A nanobody against a MaoC-like dehydratase

The starting design is a nanobody modelled with all three of its binding loops (CDRs) against a MaoC-like dehydratase from Pseudomonadota. All structures and binding effects here come from computer prediction, not laboratory measurement.

Target: MIFYEDLEIGMTRSFGGYEVTREEVIEFASKYDPQPFHLSDEAAAQTHFGKVSASGWHTCSMTMRMMVENMMNEKSAGLGSPGVDQLRWKKPVYPGDTLRCETKIIEKRRSASRPEMGIFKSRIRTFNQNDEIVLEMVSNALIRTREPGGTD

Starting design: QVQLVESGGGLVQAGDSLRLSCAASGRTFSSNAMGWFRQALGKEREFVAVIKFFDDKTYYTDSVKGRFTISRDNAKNTVYLQMNSLKPEDTAVYYCAREVWMVKKGGEWRVKATYWGQGTQVTVSS

Predicted complex (target, then binder):
Amino acid sequence: MIFYEDLEIGMTRSFGGYEVTREEVIEFASKYDPQPFHLSDEAAAQTHFGKVSASGWHTCSMTMRMMVENMMNEKSAGLGSPGVDQLRWKKPVYPGDTLRCETKIIEKRRSASRPEMGIFKSRIRTFNQNDEIVLEMVSNALIRTREPGGTD
Amino acid sequence: QVQLVESGGGLVQAGDSLRLSCAASGRTFSSNAMGWFRQALGKEREFVAVIKFFDDKTYYTDSVKGRFTISRDNAKNTVYLQMNSLKPEDTAVYYCAREVWMVKKGGEWRVKATYWGQGTQVTVSS
């Protein structure tokens, strides 16, 4: 099991290989983000996208899927996430793209008020097949300490 | 520090089989995929096979499809490469890799990895 003390600032992980399909782009947008340029090439042709593109929220969801797959073989003392900071959609994502993800631990600290807990921040970047960043954010996460009240 | 140790290489005749294995040692962080790469003398290292741990989905470079099979031990982060119907062109140093990721460009999988083993020599004579 991975605890707060096992995390190191600068630790990186690279993973993924998520194929973006036209069918899933339209399915997600139809339900959650039905802007016309996410639903048809005709509507998208009137925009700078040029052709149908994935919702930014769909890119977040695909990123989460890759992160979950990366975590499945590792038990963690994680306690959930209070949110993300600095979410940026840097480039459109299109059907036929393949996504990959890179995470880097950029900050960790023990909770002052709850010695059984630590907090860490990860910079998350999702790239397309041309090594261009399509999404960047900073996740915040809570994790149990192995030694409550310990020092860094 | 993660260390990958390959074993099972050797000298064989064309048409023979070999089974490579790769064991992780030291402090481990799990990864979602592991794979095998190979490097023939004077050539760039190339992707051979990948297995994703989430669903055991496998990917192979075209020249080994139908002859090579990647598999893993579910109890440990250990991977195997069963190599059947070996050809002289399969002669190479074979590397195990972890933290494997892949993208598709121009219809072809491009496969990368973060951590590499030391390699094991496979030599196939005619």

Numbering is sequential along each chain, without an antibody scheme, and residues are the binder's unless marked as the target's. In CDR1, Phe29 rests on target Ile2 and Met11. In CDR2, Phe54 lies against target Arg65, Glu69 and Met72. CDR3 follows the target's strands, with Trp101 on target Phe15 and Lys104 paired with target Glu19. Each variant is made from, and compared with, the best design so far.

1. What happens with Phe53 to Ala, Val100 to Thr and Met102 to Asn? Computed binding goes down sharply, and no reliable pose emerges. Ala removes the CDR2 ring that touches target Asn73. Val100 has no steady contact and Met102 bonds to target Gly16 through its backbone, so their polar replacements may act through CDR3's shape.

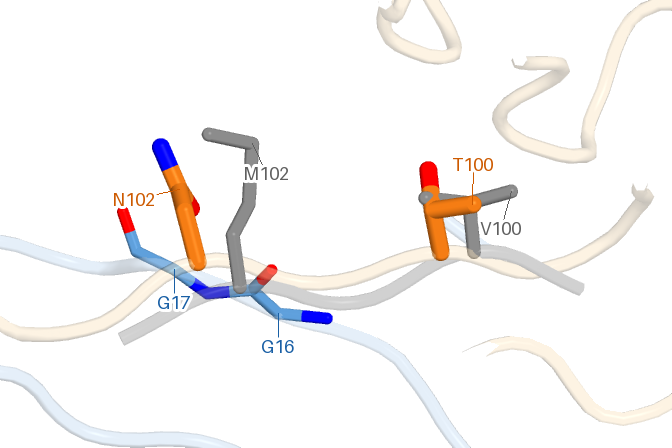
Met102 to Asn and Val100 to Thr, overlaid on the earlier pose near target Gly16 and Gly17, with old side chains gray, new ones orange and target residues blue. Throughout, dashed lines are the polar contacts of just the one model drawn; some don't hold up in repeat predictions, and the text doesn't count them.

2. How do Ser30 to Phe, Ser31 to Phe and Lys52 to Arg fare? The variant is predicted to bind far more weakly and cannot be placed with confidence. Both serines graze target Arg13, and Lys52 grazes target Glu69. Two large rings may crowd this polar patch.

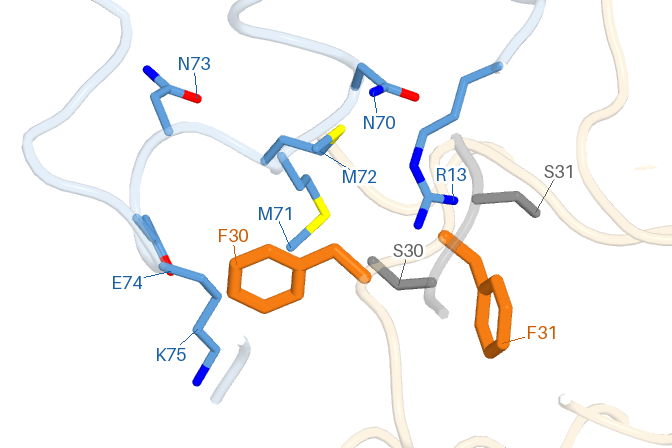
Ser30 and Ser31 to Phe, by target Arg13, Asn70, Asn73 and Glu74.

3. What about Ser30 to Arg with Tyr115 to Leu? The pair is expected to reduce affinity. Arg30 presses against target Arg13, where like charges probably repel. In CDR3, Leu115 also loses the tyrosine's faint contact with target Thr12.

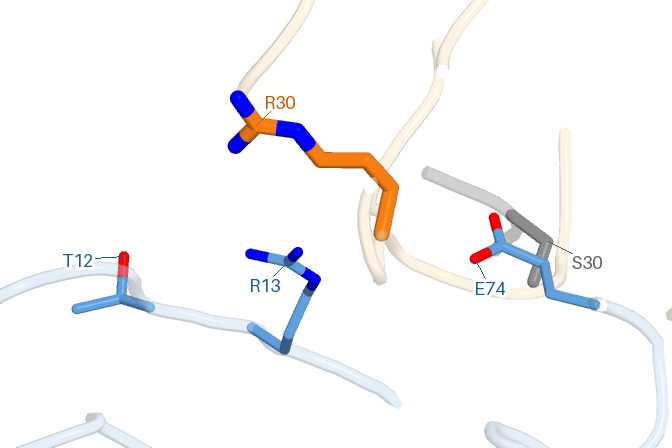
Ser30 to Arg near target Arg13 and Glu74, with the old binder overlaid on the new pose.

4. What follows from Ser30 to Ala and Lys104 to Asn? Computed binding goes down. Ala30 settles against target Asn73 and Glu74, but neutral Asn104 loses both the salt bridge to target Glu19 and the backbone hydrogen bond to target Thr98. Met102 and Val103 also shed contacts, suggesting that CDR3 has loosened.

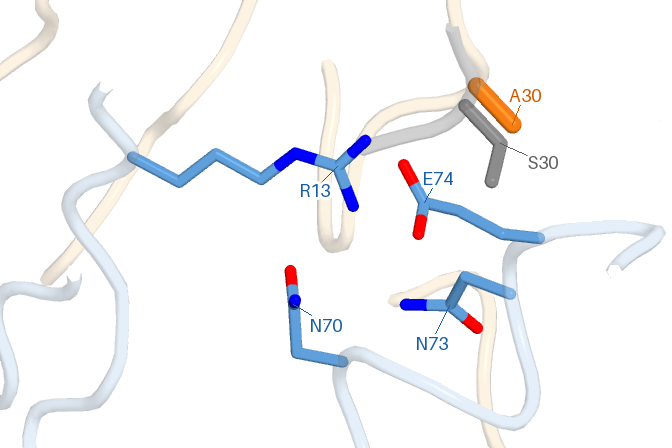
Ser30 to Ala, by target Arg13, Asn73 and Glu74.

5. How do Phe29 to Leu, Lys52 to Asn and Glu99 to Phe affect binding? They are predicted to weaken it greatly, leaving no dependable pose. Leu may cover target Ile2 and Met11 less well than the ring does. Phe99 also puts a bulky hydrophobic group where Glu hydrogen-bonds to the backbone of target Ser14.

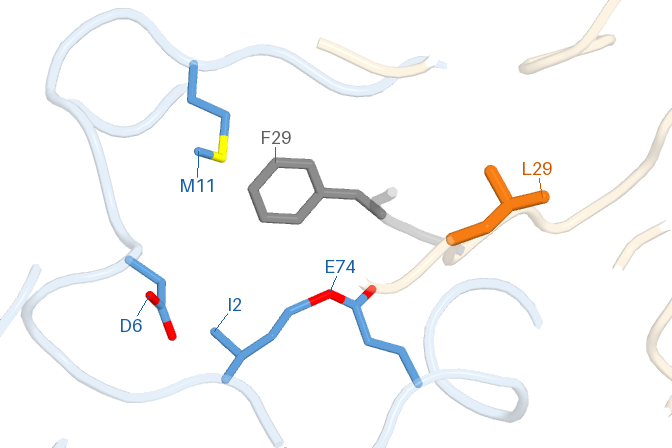
Phe29 to Leu, overlaid on the earlier pose by target Ile2 and Met11.

6. What do Ser30 to Asn and Lys104 to Arg bring? The variant is predicted to bind more tightly and becomes the best design so far. Asn30 lies against target Arg13 and forms a backbone hydrogen bond with target Glu74. Arg104 retains the links to target Glu19 and Thr98, while Lys52 and Met102 gain hydrogen bonds to the backbone of target Gly17. Either mutation could be responsible.

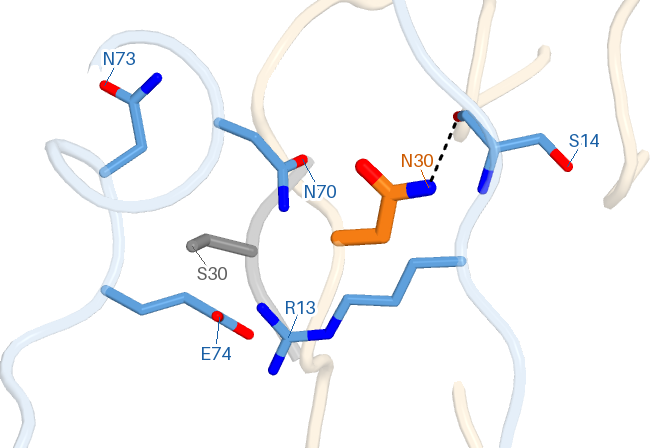
Ser30 to Asn, by target Arg13, Asn73 and Glu74.

7. What is the effect of Arg27 to Gly, Asn30 to Ser and Asn32 to Asp? These CDR1 mutations are expected to enhance affinity, and all are carried forward. Gly27 gives up a salt bridge with target Asp6 but also ends a like-charge approach to target Arg146. Ser30 hydrogen-bonds to target Arg13 and Glu74, Thr28 reaches target Met11, and Phe29 reaches target Leu7. A better-seated loop may outweigh Asp32's proximity to negative target Glu69.

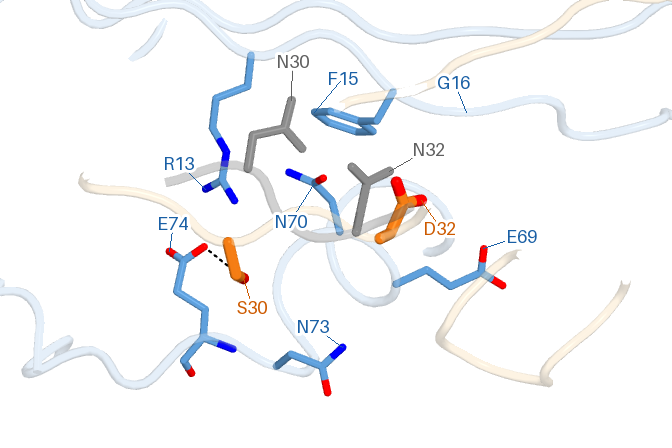
Asn30 to Ser and Asn32 to Asp, by target Arg13, Glu69, Asn70 and Glu74.

8. What comes of Ser31 to Asn, Asp32 to Asn and Arg104 to Ser? Computed binding drops steeply, with no trustworthy pose. Positions 31 and 32 both border target Asn70. Ser104 lacks the length and charge to pair with target Glu19, a plausible but unisolated cause.

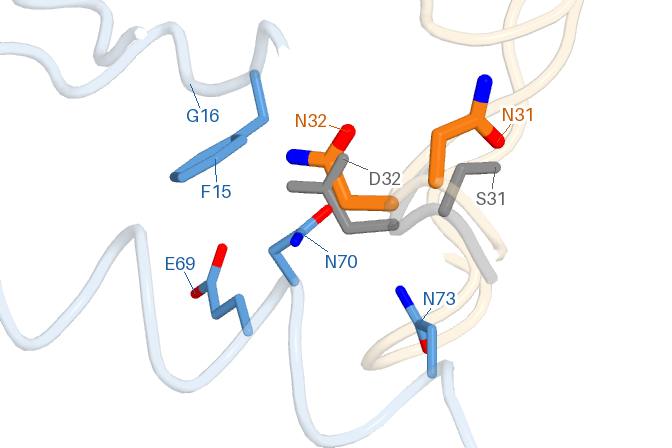
Ser31 and Asp32 to Asn, by target Glu69, Asn70 and Asn73.

9. How about Asp32 to Asn, Gly106 to Asp and Arg110 to Lys? Computed binding is essentially unchanged, so these are not kept. Asn32 removes the like charge beside target Glu69 and hydrogen-bonds to target Asn70, but Ser30 loses a bond to target Glu74. In CDR3, Asp106 makes no lasting contact and Lys110 only brushes target Gln129.

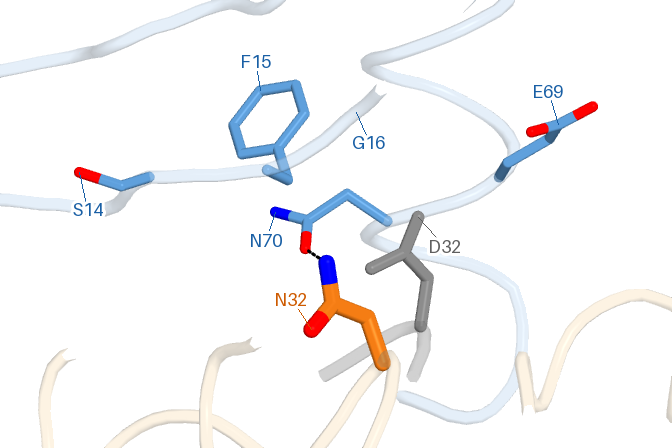
Asp32 to Asn, by target Glu69 and Asn70.

10. What happens with Asp32 to Glu and Phe53 to Lys? The pair is expected to reduce affinity greatly, and the pose becomes uncertain. The longer acid may push its charge toward target Glu69. Phe53 only skims target Met72 and Asn73, so those contacts explain little.

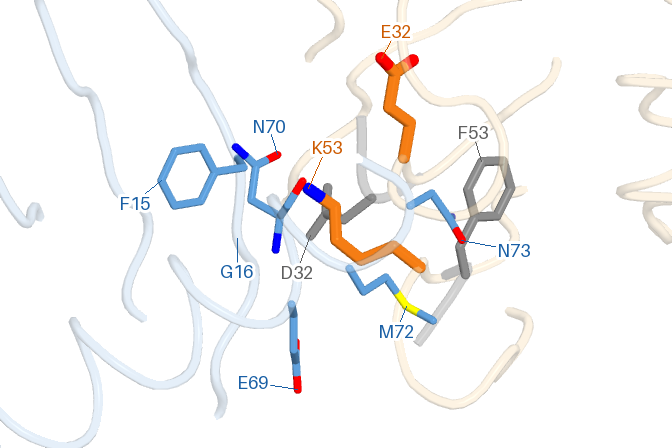
Asp32 to Glu and Phe53 to Lys, overlaid on the earlier pose by target Glu69, Asn70 and Asn73.

11. Where do Glu99 to Asp, Glu108 to Pro and Ala113 to Gly lead? They are predicted to strengthen binding, giving a new best design so far. The shorter Asp99 withdraws from target Arg13 and only grazes target Ser14, while positions 108 and 113 make no steady contact before or after. Lys105 now lies against target Gly96, and Lys52 regains its bond to target Gly17. Since proline and glycine alter backbone preferences, the gain may come from CDR3's shape.

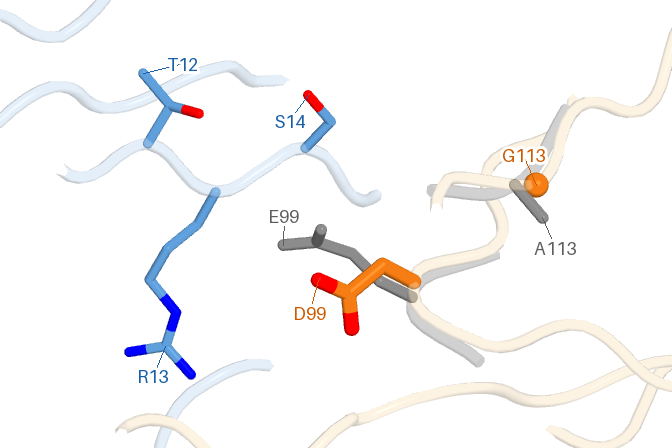
Glu99 to Asp and Ala113 to Gly, near target Thr12, Arg13 and Ser14.

12. How do Phe29 to Met, Phe53 to Ser and Arg104 to Ile fare? The variant is predicted to bind much more weakly, without a credible pose. Flexible Met replaces a ring nestled among target Ile2, Leu7 and Met11, and Ile104 cannot form the salt bridge to target Glu19. Either loss could matter, as could the Phe53 mutation.

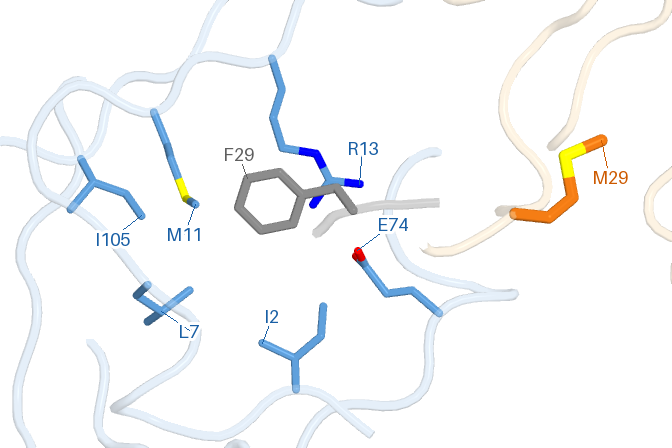
Phe29 to Met, overlaid on the earlier pose by target Ile2, Leu7 and Met11.

13. What about Lys52 to Thr, Asp99 to Gln and Lys105 to Asp? Computed binding goes down a long way, and no pose is convincing. Thr52 is probably too short to reach target Gly17. Lys105 forms a salt bridge with target Asp97, so an acid there likely turns attraction into repulsion.

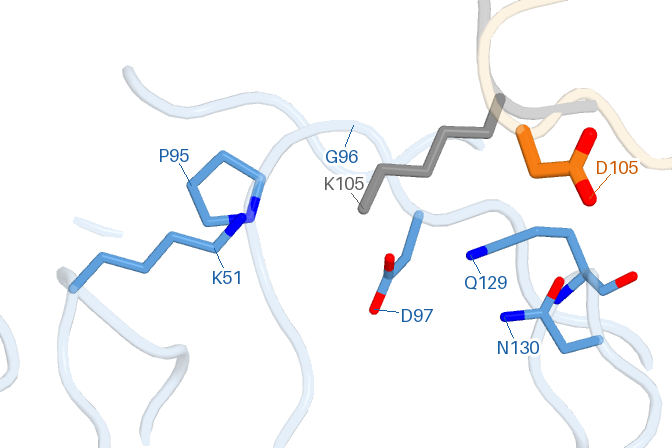
Lys105 to Asp, overlaid on the earlier pose by target Lys51, Gly96 and Asp97.

14. What results from Gly27 to Arg, Asp32 to Asn and Arg110 to Glu? These are predicted to weaken binding severely. Arg27 restores the salt bridge to target Asp6, and Asn32 adds contact with target Phe15, but Thr28 leaves target Met11. Glu110 loses the bonds that Arg110 makes in the current design to target Gln129 and Asp131, and the latter may repel it.

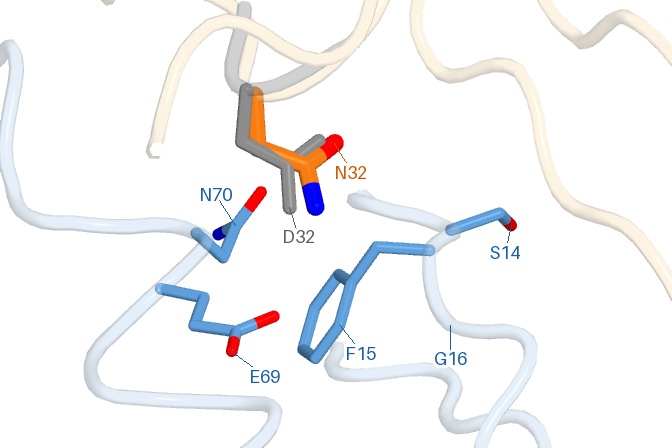
Asp32 to Asn, by target Phe15, Glu69 and Asn70.

15. What do Asp32 to Glu and Lys52 to Thr do together? The variant is predicted to bind far more weakly and has no well-defined pose. Glu32 may fit poorly against target Asn70, and Thr52 likely forfeits the bond to target Gly17. Both appeared in earlier large losses, but neither has been tried alone.

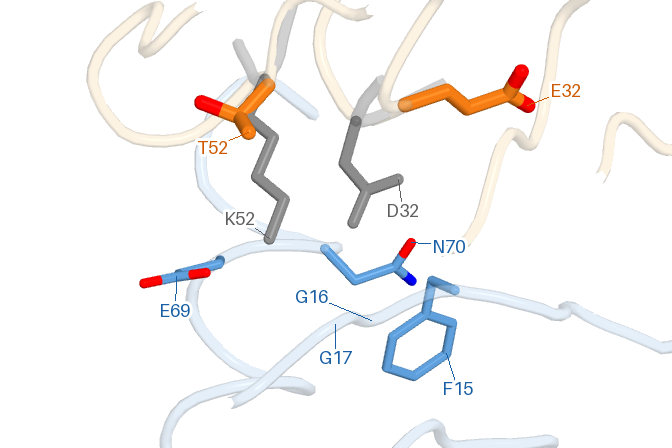
Asp32 to Glu and Lys52 to Thr, overlaid on the earlier pose by target Gly17, Glu69 and Asn70.

16. What is the effect of Asp32 to Asn, Arg104 to Lys and Arg110 to Val? They are expected to reduce affinity. Asn32 hydrogen-bonds to target Asn70, and Lys104 preserves the links to target Glu19 and Thr98. Val110 loses those to target Gln129 and Asp131, which is the likeliest cost, though Lys52 also lets go of target Gly17.

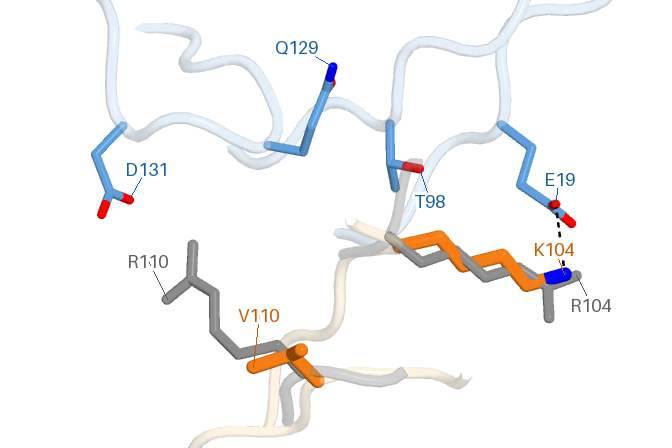
Arg104 to Lys and Arg110 to Val, by target Glu19, Thr98, Gln129 and Asp131.

17. What happens with Trp101 to Glu and Met102 to His? Computed binding falls heavily, and the binder cannot be placed reliably. A small acid probably cannot replace the broad ring spread over target Ser14, Phe15 and Arg100. His102 may also disturb the adjacent backbone pairing with target Gly16.

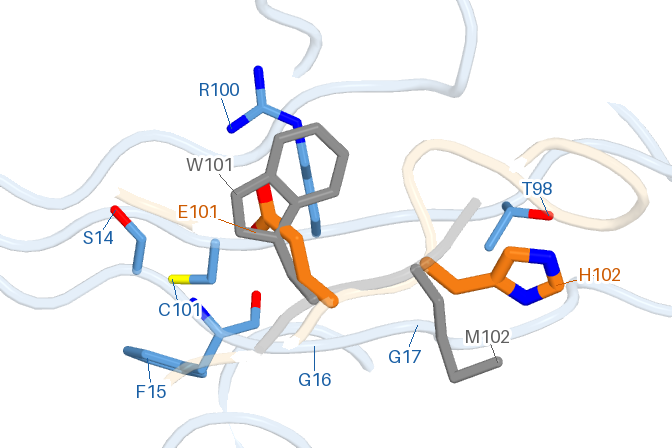
Trp101 to Glu and Met102 to His, overlaid on the earlier pose by target Phe15, Gly16 and Arg100.

The best design overall is variant 11, predicted to bind far more tightly than the start, with a confidently modelled interface. It carries Arg27 to Gly, Asn32 to Asp, Glu99 to Asp, Lys104 to Arg, Glu108 to Pro and Ala113 to Gly.

Final design: QVQLVESGGGLVQAGDSLRLSCAASGGTFSSDAMGWFRQALGKEREFVAVIKFFDDKTYYTDSVKGRFTISRDNAKNTVYLQMNSLKPEDTAVYYCARDVWMVRKGGPWRVKGTYWGQGTQVTVSS

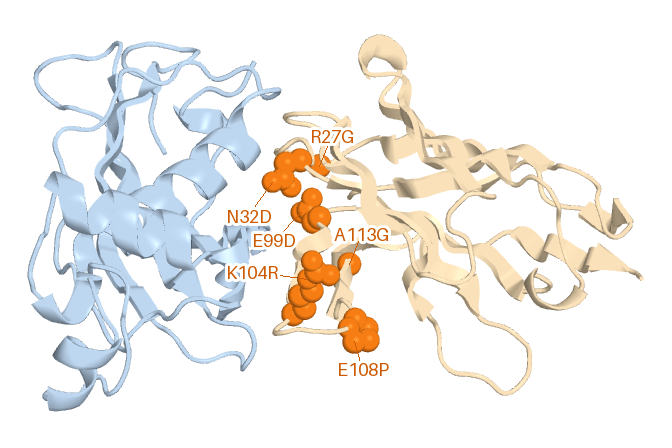
The final complex, with the target pale blue, the binder pale orange and side chains that differ from the start as orange spheres.

What does this target want? Because mutations always came in groups, preferences at single positions remain inferences. The predictions favor aromatic rings at Phe29, on target Ile2, Leu7 and Met11, and at Trp101, across target Ser14, Phe15 and Arg100. Phe54 stays against target Arg65, Glu69 and Met72, though it was never varied. They also favor long, positive side chains: Arg or Lys at 104 for target Glu19, Lys105 for target Asp97, Arg110 for target Asp131 and Lys52 for the backbone of target Gly17. Small polar residues suit the CDR1 contacts, with Ser or Asn at 30 and Asp or Asn at 32. The predictions argue against Arg or Phe at 30, Glu at 32, acids at 105 or 110, uncharged residues at 104, and replacing the rings at 29, 53 or 101.